# Mutating a minibinder against an HTH asnC-type domain-containing protein

The target, an HTH asnC-type domain-containing protein: MNRNVLDTYDIRLLSALQQDDALSLQCLAELVSLSASQCSRRISRLKAKGYIQKQVTLLNPQAVGLDVEAFVTVSLDNHTPDSATHFKEAILKMSPVMECHAITGSDGDYLLKVVAKNQQALSFFLMEELMKVPGVSQIKTALALSAIKSTTALPLSL

The starting binder and first working design: SDYDYVFRDKNGKELDGAINIVIKRLGDDTFASYAEDADGNVAIYVRADDEELGDVDEDYDDFDVDNLPEPAADKLREFLRFVRSL

The predicted pose of the binder on its target:
Amino acid sequence: MNRNVLDTYDIRLLSALQQDDALSLQCLAELVSLSASQCSRRISRLKAKGYIQKQVTLLNPQAVGLDVEAFVTVSLDNHTPDSATHFKEAILKMSPVMECHAITGSDGDYLLKVVAKNQQALSFFLMEELMKVPGVSQIKTALALSAIKSTTALPLSL
Amino acid sequence: SDYDYVFRDKNGKELDGAINIVIKRLGDDTFASYAEDADGNVAIYVRADDEELGDVDEDYDDFDVDNLPEPAADKLREFLRFVRSL
Repeated sequence: MNRNVLDTYDIRLLSALQQDDALSLQCLAELVSLSASQCSRRISRLKAKGYIQKQVTLLNPQAVGLDVEAFVTVSLDNHTPDSATHFKEAILKMSPVMECHAITGSDGDYLLKVVAKNQQALSFFLMEELMKVPGVSQIKTALALSAIKSTTALPLSL
Repeated sequence: SDYDYVFRDKNGKELDGAINIVIKRLGDDTFASYAEDADGNVAIYVRADDEELGDVDEDYDDFDVDNLPEPAADKLREFLRFVRSL
């Protein structure tokens, strides 16, 4: 038995789980052509091996009143380890920041995904919270006009 | 605070809809902000802490850049040149 190789049934289970984790074990078993007990054992192994990281409910942002999404590029005025650490610590506490990635290229040091209830709330966050982080020298926003595709499902293949 | 975080053009009209924003730090507590809406209306501000220092008009003549400390004035000139190119 290969310890680190996903078989066809593992791929089917992971694919189904990425689409809808609320399926009953019986429905899942029917979808992937396994018994319920086989699905249960495989899922337990996939969790233990770290293939399944966590399970969460995804919400509709508009339904909960978050109507604005922006991608924000942040530049720091110096690139010392202390400045980067302080920035990261501040970002981790900011609930409007959904993602923050250190990026390559010439247009900034970090790329953020930010959500807000409206344009005024976004402006407040940018001016009073993000720009007030020590070391932040410039930000630039690109407002998301529509979400064409947004998925958490990773592409899986044998 | 009295500041409502709404961008307005030089005539006081609120910028509409989708607003793209650039903010640059000029000094410890001084910032320049640029905003442009989908119709091309523009707002440019200079602020110190919670206090707005003044608007920068389309010709960039109404704000006295030379009243800022030299590093901040240089950064503001660079910022204005950048946003003119947008």

All structures and binding changes here are computed predictions, not laboratory measurements.

## Trial 1

Q: Would glutamate in place of the binder's Lys24, Arg25 and Arg47 disrupt binding?

A: Yes, predicted binding is disrupted. Position 25 loses its hydrogen bonds to the target backbone at Met131, Val136 and Ser137. The binder shifts, and position 47 trades its salt bridge with target Glu128 for one with Arg41. The added negative charge may suit the original site poorly. The working design stays.

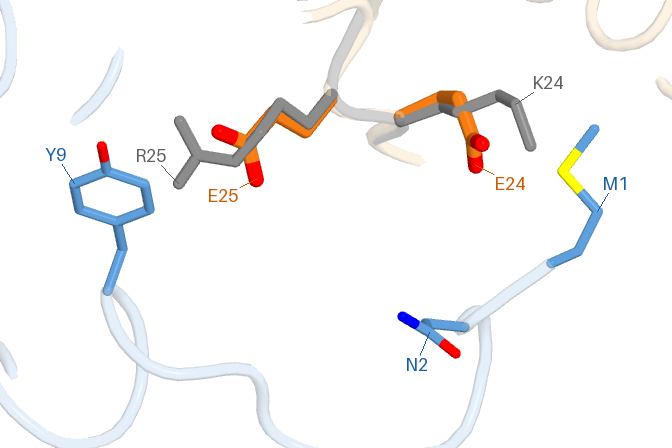
Binder Glu24 and Glu25 (orange) with the old side chains (gray) laid onto the new pose, beside target Met1, Asn2 and Tyr9 (blue). Dashes in these pictures mark polar contacts in a single prediction; the description keeps to bonds found in a majority of the models.

## Trial 2

Q: Does putting asparagine in place of binder Asp4, lysine in place of Val6 and valine in place of Ile19 improve binding?

A: No, it makes modelled binding worse. Val19 gains backbone pairing with target Leu143, but position 4 loses its hydrogen bond to target Gln120, and binder Phe7 leaves target Met127. These loop losses may outweigh the strand's gain.

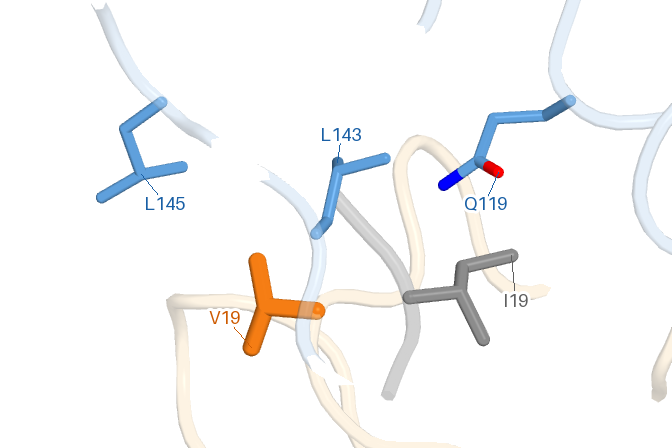
Valine in place of Ile19, with target Gln119, Leu143 and Leu145.

## Trial 3

Q: If you tried arginine in place of Tyr3, valine in place of Ile23 and alanine in place of Ser33 in the binder, what would you anticipate?

A: A large predicted decline. Tyr3 originally rests on target Met127, and Ile23 nestles among target Leu126, Met127, Met131 and Ile139. Reduced hydrophobic cover is a plausible cause, but the variant cannot be placed reliably.

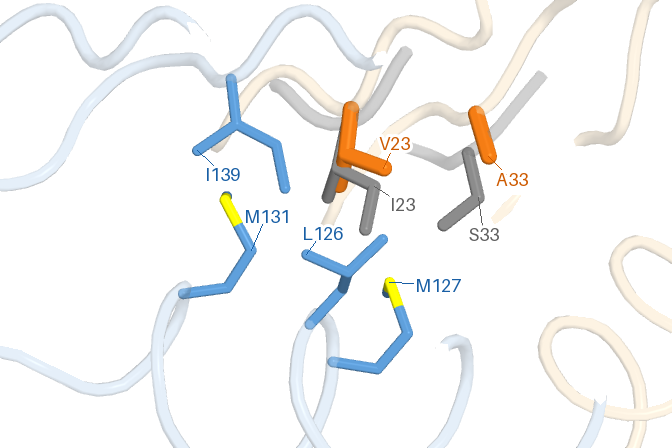
Binder Val23 and Ala33, with target Leu126, Met127, Met131 and Ile139.

## Trial 4

Q: Would arginine, tyrosine, valine and isoleucine in place of binder Val6, Ile19, Lys24 and Tyr45, respectively, disrupt binding?

A: Yes, binding is expected to weaken. Tyr19 hydrogen-bonds to target Gln119 and Ser123, but binder positions 4 and 6 release target Gln120, and binder Ile23 stops packing against target Ile139. The new bonds apparently do not compensate.

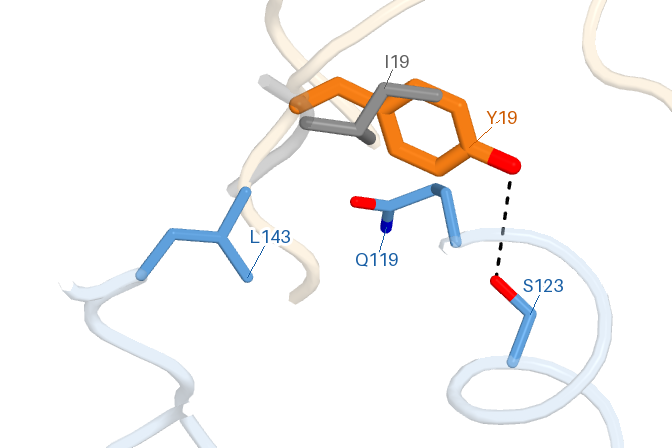
Tyrosine in place of Ile19, with target Gln119, Ser123 and Leu143.

## Trial 5

Q: Does threonine in place of binder Ile19, with tyrosine in place of Val22 and methionine in place of Ser33, improve binding?

A: No, computed binding worsens. Thr19 pairs with the backbone of target Leu143, and Met33 reaches target Met127. However, position 22 loses target Gln138 and the binder's Asp4 and Val6 lose target Gln120, which may cost more.

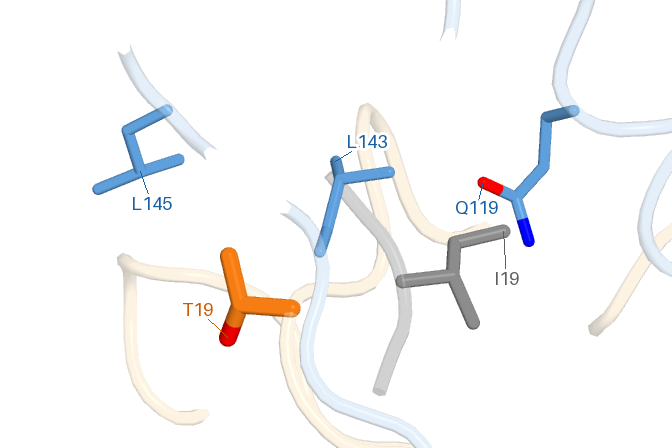
Threonine in place of Ile19, with target Gln119, Leu143 and Leu145.

## Trial 6

Q: What would you anticipate from phenylalanine in place of binder Asp4, isoleucine in place of Val22 and leucine in place of Lys24?

A: A decline in predicted binding. Phe4 spreads over target Lys117, Asn118, Gln120 and Ala121, while binder Tyr5 loses its hydrogen bond and packing with target Glu128. The new ring may draw the loop into a less useful position.

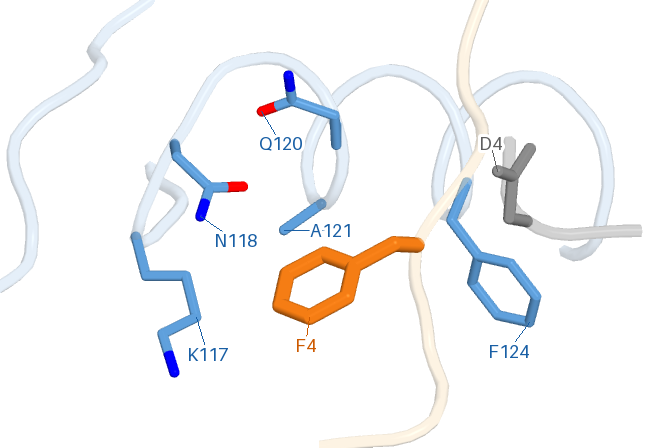
Phenylalanine in place of Asp4, with the old binder laid onto the new pose, near target Lys117, Asn118, Gln120 and Ala121.

## Trial 7

Q: Would leucine in place of binder Asp4, serine in place of Ile19 and tyrosine in place of Arg25 disrupt binding?

A: Yes, predicted binding is severely disrupted. In the working design, Asp4 bonds to target Gln120 and Arg25 to the target backbone. No dependable arrangement emerges for the variant, so contacts cannot identify the cause.

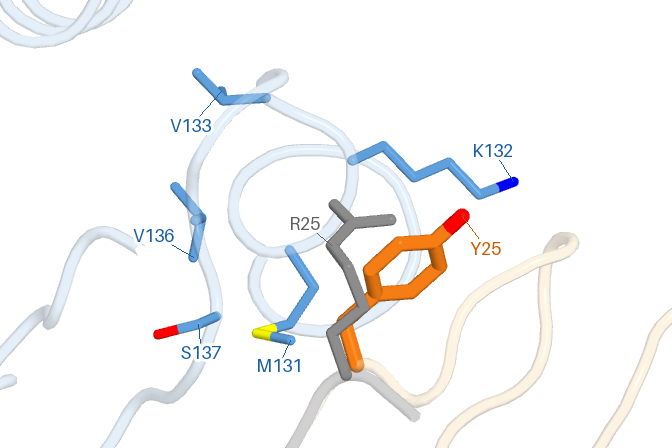
Tyrosine in place of Arg25, with target Met131, Val136 and Ser137.

## Trial 8

Q: Does phenylalanine in place of binder Ile19, with methionine in place of Asn20 and leucine in place of Ile23, improve binding?

A: No, the prediction is roughly neutral. Leu23 keeps all of isoleucine's target partners, suggesting that an equally large aliphatic side chain fits. Phe19 gains backbone pairing with target Leu143, while binder Arg47 loses its salt bridge to target Glu128. The starting binder remains the working design.

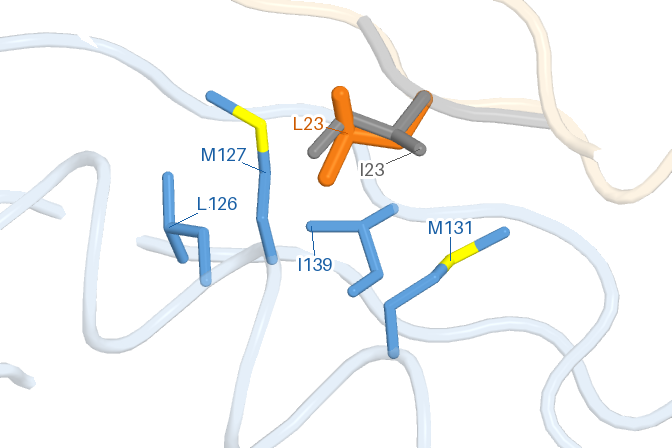
Leucine in place of Ile23, with target Leu126, Met127, Met131 and Ile139.

## Trial 9

Q: If you tried isoleucine in place of binder Ala18, leucine in place of Phe31 and glycine in place of Asp50, what would you anticipate?

A: A predicted improvement, and this becomes the working design. The larger Ile18 reaches target Gln119, Leu31 keeps target Met131 but loses Lys132, and position 50 still has no lasting target contact. Binder Tyr5 exchanges target Glu128 for a backbone bond with Gln120. Added packing at 18 may help, though no mutation is tested alone.

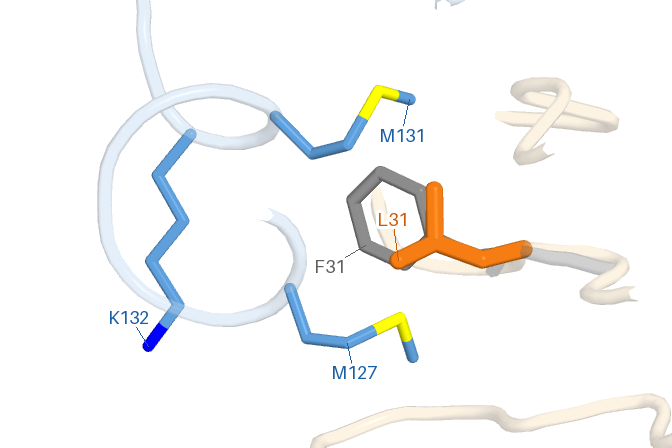
Leucine in place of Phe31, with target Met127, Met131 and Lys132.

## Trial 10

Q: Would aspartate in place of binder Tyr3, glutamate in place of Tyr5 and methionine in place of Phe7 disrupt binding?

A: Yes, modelled binding falls sharply. The loop's aromatic rings cover Ser123, Phe124 and Met127 on the target helix, whereas their replacements at most graze the target. Acidic side chains probably suit this largely hydrophobic surface poorly.

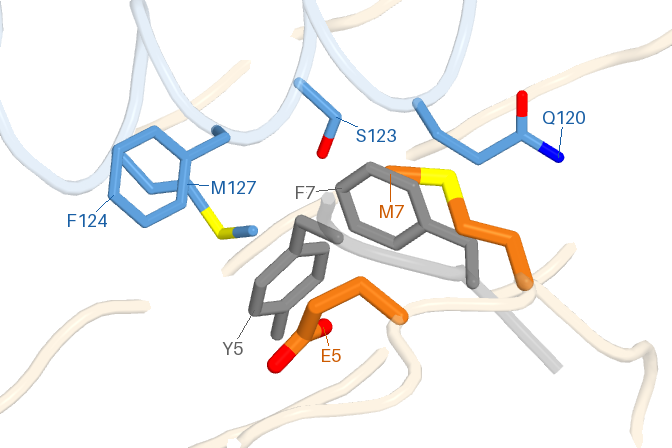
Binder Glu5 and Met7, with target Gln120, Ser123, Phe124 and Met127.

## Trial 11

Q: Do alanine, phenylalanine, valine and tyrosine in place of binder Ser33, Arg47, Glu52 and Phe82, respectively, improve binding?

A: Yes, predicted binding improves, and all four mutations join the working design. Phe47 gives up the salt bridge to target Glu128 but stays against Met127, which Ala33 now only brushes. Binder Tyr5 regains Glu128. Position 82 keeps target Lys140, and Val52 has no stable partner. An aromatic ring may suit the methionine, but its share of the gain is unknown.

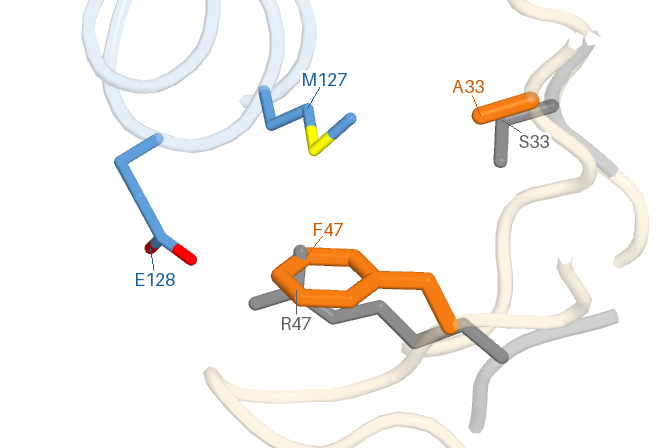
Binder Phe47 and Ala33, with target Met127 and Glu128.

## Trial 12

Q: What would you anticipate from proline in place of binder Ile18 and glutamine in place of Ile23, Lys24 and Asp49?

A: A decline in computed binding. Pro18 loses the backbone hydrogen bond to target Gln119. Gln23 keeps its strand pairing but no longer packs against target Met127 or Ile139, plausibly because a polar amide fits this hydrophobic patch badly. Extra contacts from Gln24 to target Ser137 and Gln138 do not rescue it.

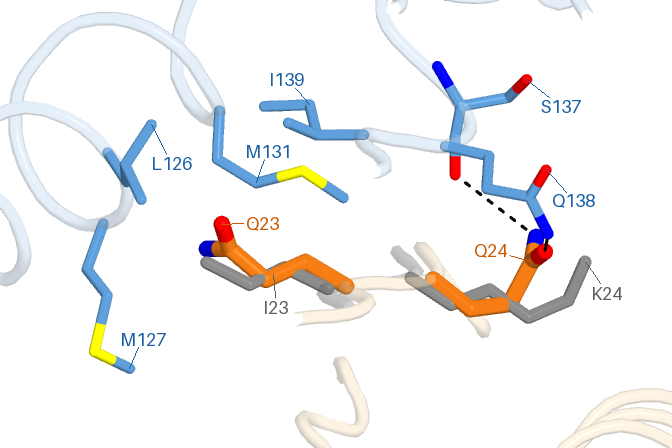
Binder Gln23 and Gln24, with target Met127, Ser137, Gln138 and Ile139.

## Trial 13

Q: Would leucine, aspartate, serine and tyrosine in place of binder Ile18, Ile23, Lys24 and Arg25, respectively, disrupt binding?

A: Yes, binding is predicted to suffer greatly. Asp23 would put a charge where isoleucine sits among hydrophobic target residues, a likely penalty. With no trustworthy placement of the variant, that remains an inference.

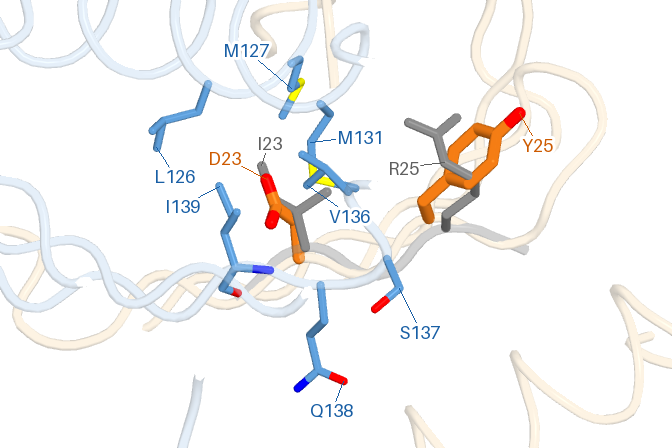
Binder Asp23 and Tyr25 laid onto the earlier pose, with target Leu126, Met127, Met131, Ser137 and Ile139.

## Trial 14

Q: Does glycine in place of binder Val6, with methionine in place of Lys24 and leucine in place of Phe47, improve binding?

A: No, modelled binding is about the same, and the working design stays. Met24 replaces a hydrogen bond to target Gln138 with packing. Gly6 nearly leaves target Gln120 and Leu47 loses target Met127, while binder Tyr5 gains a bond to target Ser123. The lost contacts seem dispensable or offset.

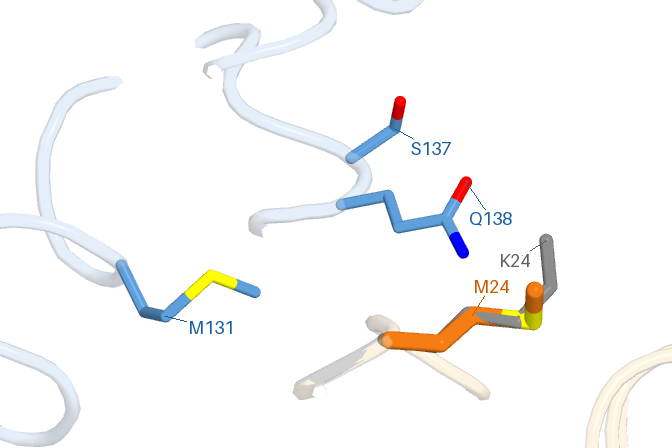
Methionine in place of Lys24, with target Met131, Ser137 and Gln138.

## Trial 15

Q: If you tried lysine in place of binder Ile21 and Arg25, and methionine in place of Leu31, what would you anticipate?

A: A steep predicted decline. Lys21 hydrogen-bonds to target Ser123 but abandons Leu126 and Leu143, and Met31 moves from target Met131 to Met127. Lys25 preserves arginine's contacts, so lost hydrophobic packing at 21 is a likelier cause.

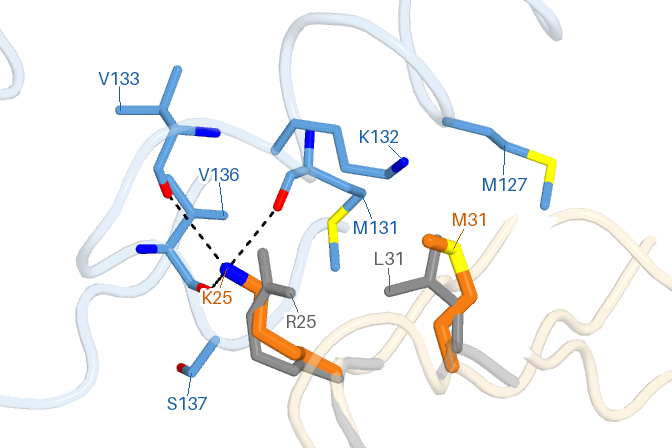
Binder Lys25 and Met31, with target Met127, Met131, Val133, Val136 and Ser137.

## Trial 16

Q: Would arginine, leucine, valine and lysine in place of binder Asn20, Val22, Ile23 and Ala33, respectively, disrupt binding?

A: Yes, computed binding is far worse. The shorter Val23 no longer reaches target Leu126, and Lys33 brings a charged side chain against target Met127, which binder Phe7 leaves. Both mutations could weaken the hydrophobic centre of the interface.

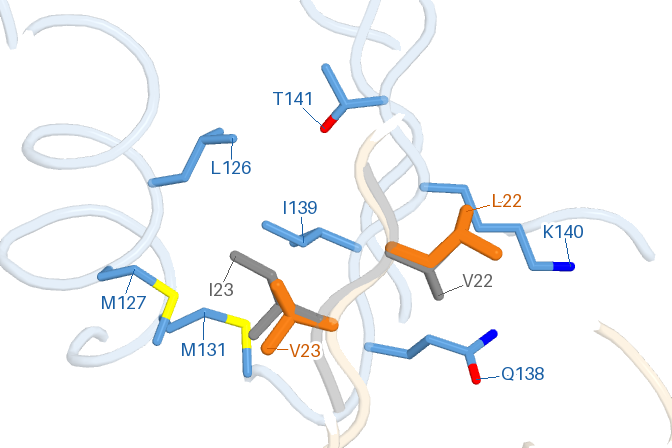
Binder Val23 and Leu22, with target Leu126, Met127, Ile139 and Lys140.

## Trial 17

Q: Do tyrosine, glutamine, valine and tryptophan in place of binder Ile18, Asn20, Lys24 and Arg25, respectively, improve binding?

A: No, predicted binding hardly changes, and the mutations are not kept. Trp25 retains the bonds to the target backbone and adds packing against target Lys132, suggesting that positive charge is not essential at 25. Tyr18 adds target Leu143, and Val24 leans on target Gln138 without a hydrogen bond.

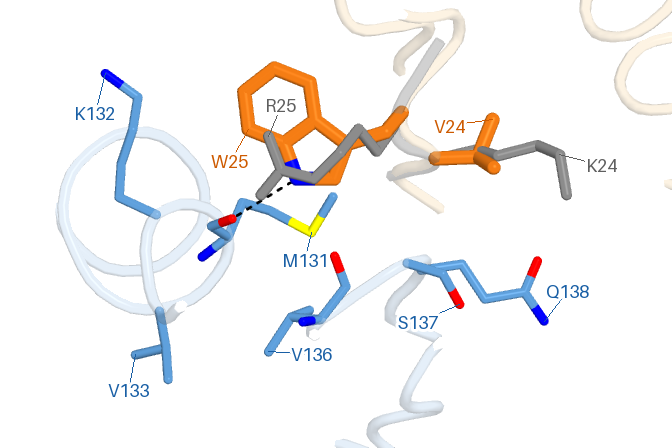
Binder Trp25 and Val24, with target Met131, Lys132, Ser137 and Gln138.

## Trial 18

Q: What would you anticipate from asparagine in place of binder Tyr5, arginine in place of Phe7 and isoleucine in place of Val22?

A: A decline in expected binding. Asn5 loses tyrosine's hold on the target helix, and Arg7 moves from target Met127 to Gln120. Binder Ser1 and Tyr3 pick up target Glu128, and Ile22 meets target Lys140, but these apparently cannot replace the lost aromatic packing.

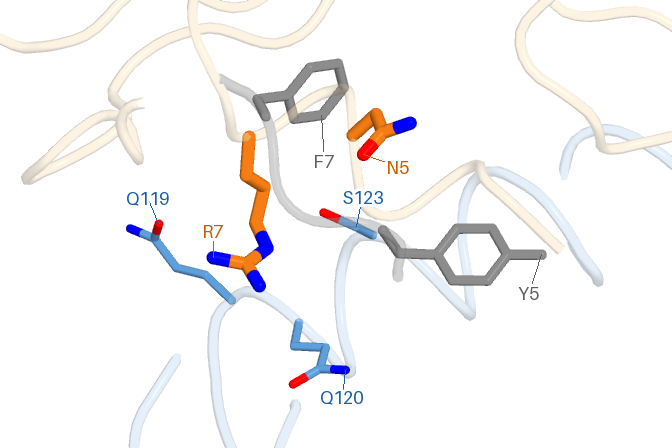
Binder Asn5 and Arg7, with the old binder laid onto the new pose, near target Gln119, Gln120 and Ser123.

## What the predictions favor

The best design carries the mutations of trials 9 and 11: SDYDYVFRDKNGKELDGIINIVIKRLGDDTLAAYAEDADGNVAIYVFADGEVLGDVDEDYDDFDVDNLPEPAADKLREFLRYVRSL

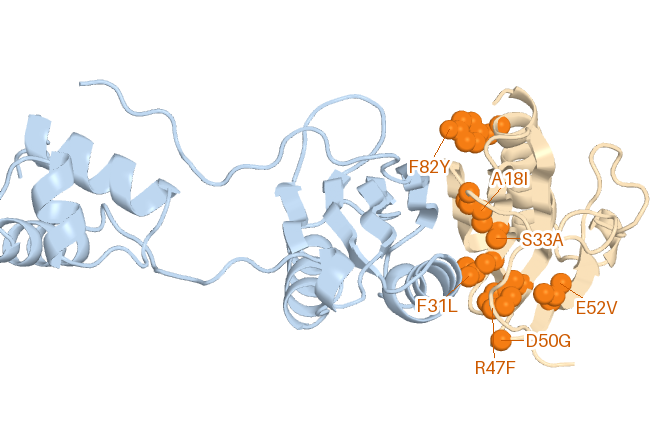
The final complex, with the target pale blue, the binder pale orange and side chains that differ from the start as orange spheres.

The predictions favor a binder strand whose positions 19, 21, 23 and 25 pair with the backbone of target Leu143, Thr141, Ile139 and Ser137. They prefer isoleucine at 21 and isoleucine or leucine at 23, against the hydrophobic patch around target Leu126. Position 25 bonds to the target backbone and accepts arginine or tryptophan.

On the target helix, they favor aromatic binder residues at 3, 5 and 7, covering target Phe124 and Met127. The best design adds binder Ile18 against target Gln119, Leu31 against Met131 and the apparently replaceable Phe47 against Met127.

Because the mutations come in groups, individual blame is uncertain. Still, the predictions argue against shorter or polar side chains at binder position 23, lysine at 21, glutamate or tyrosine at 25, and stripping the loop of its aromatic rings.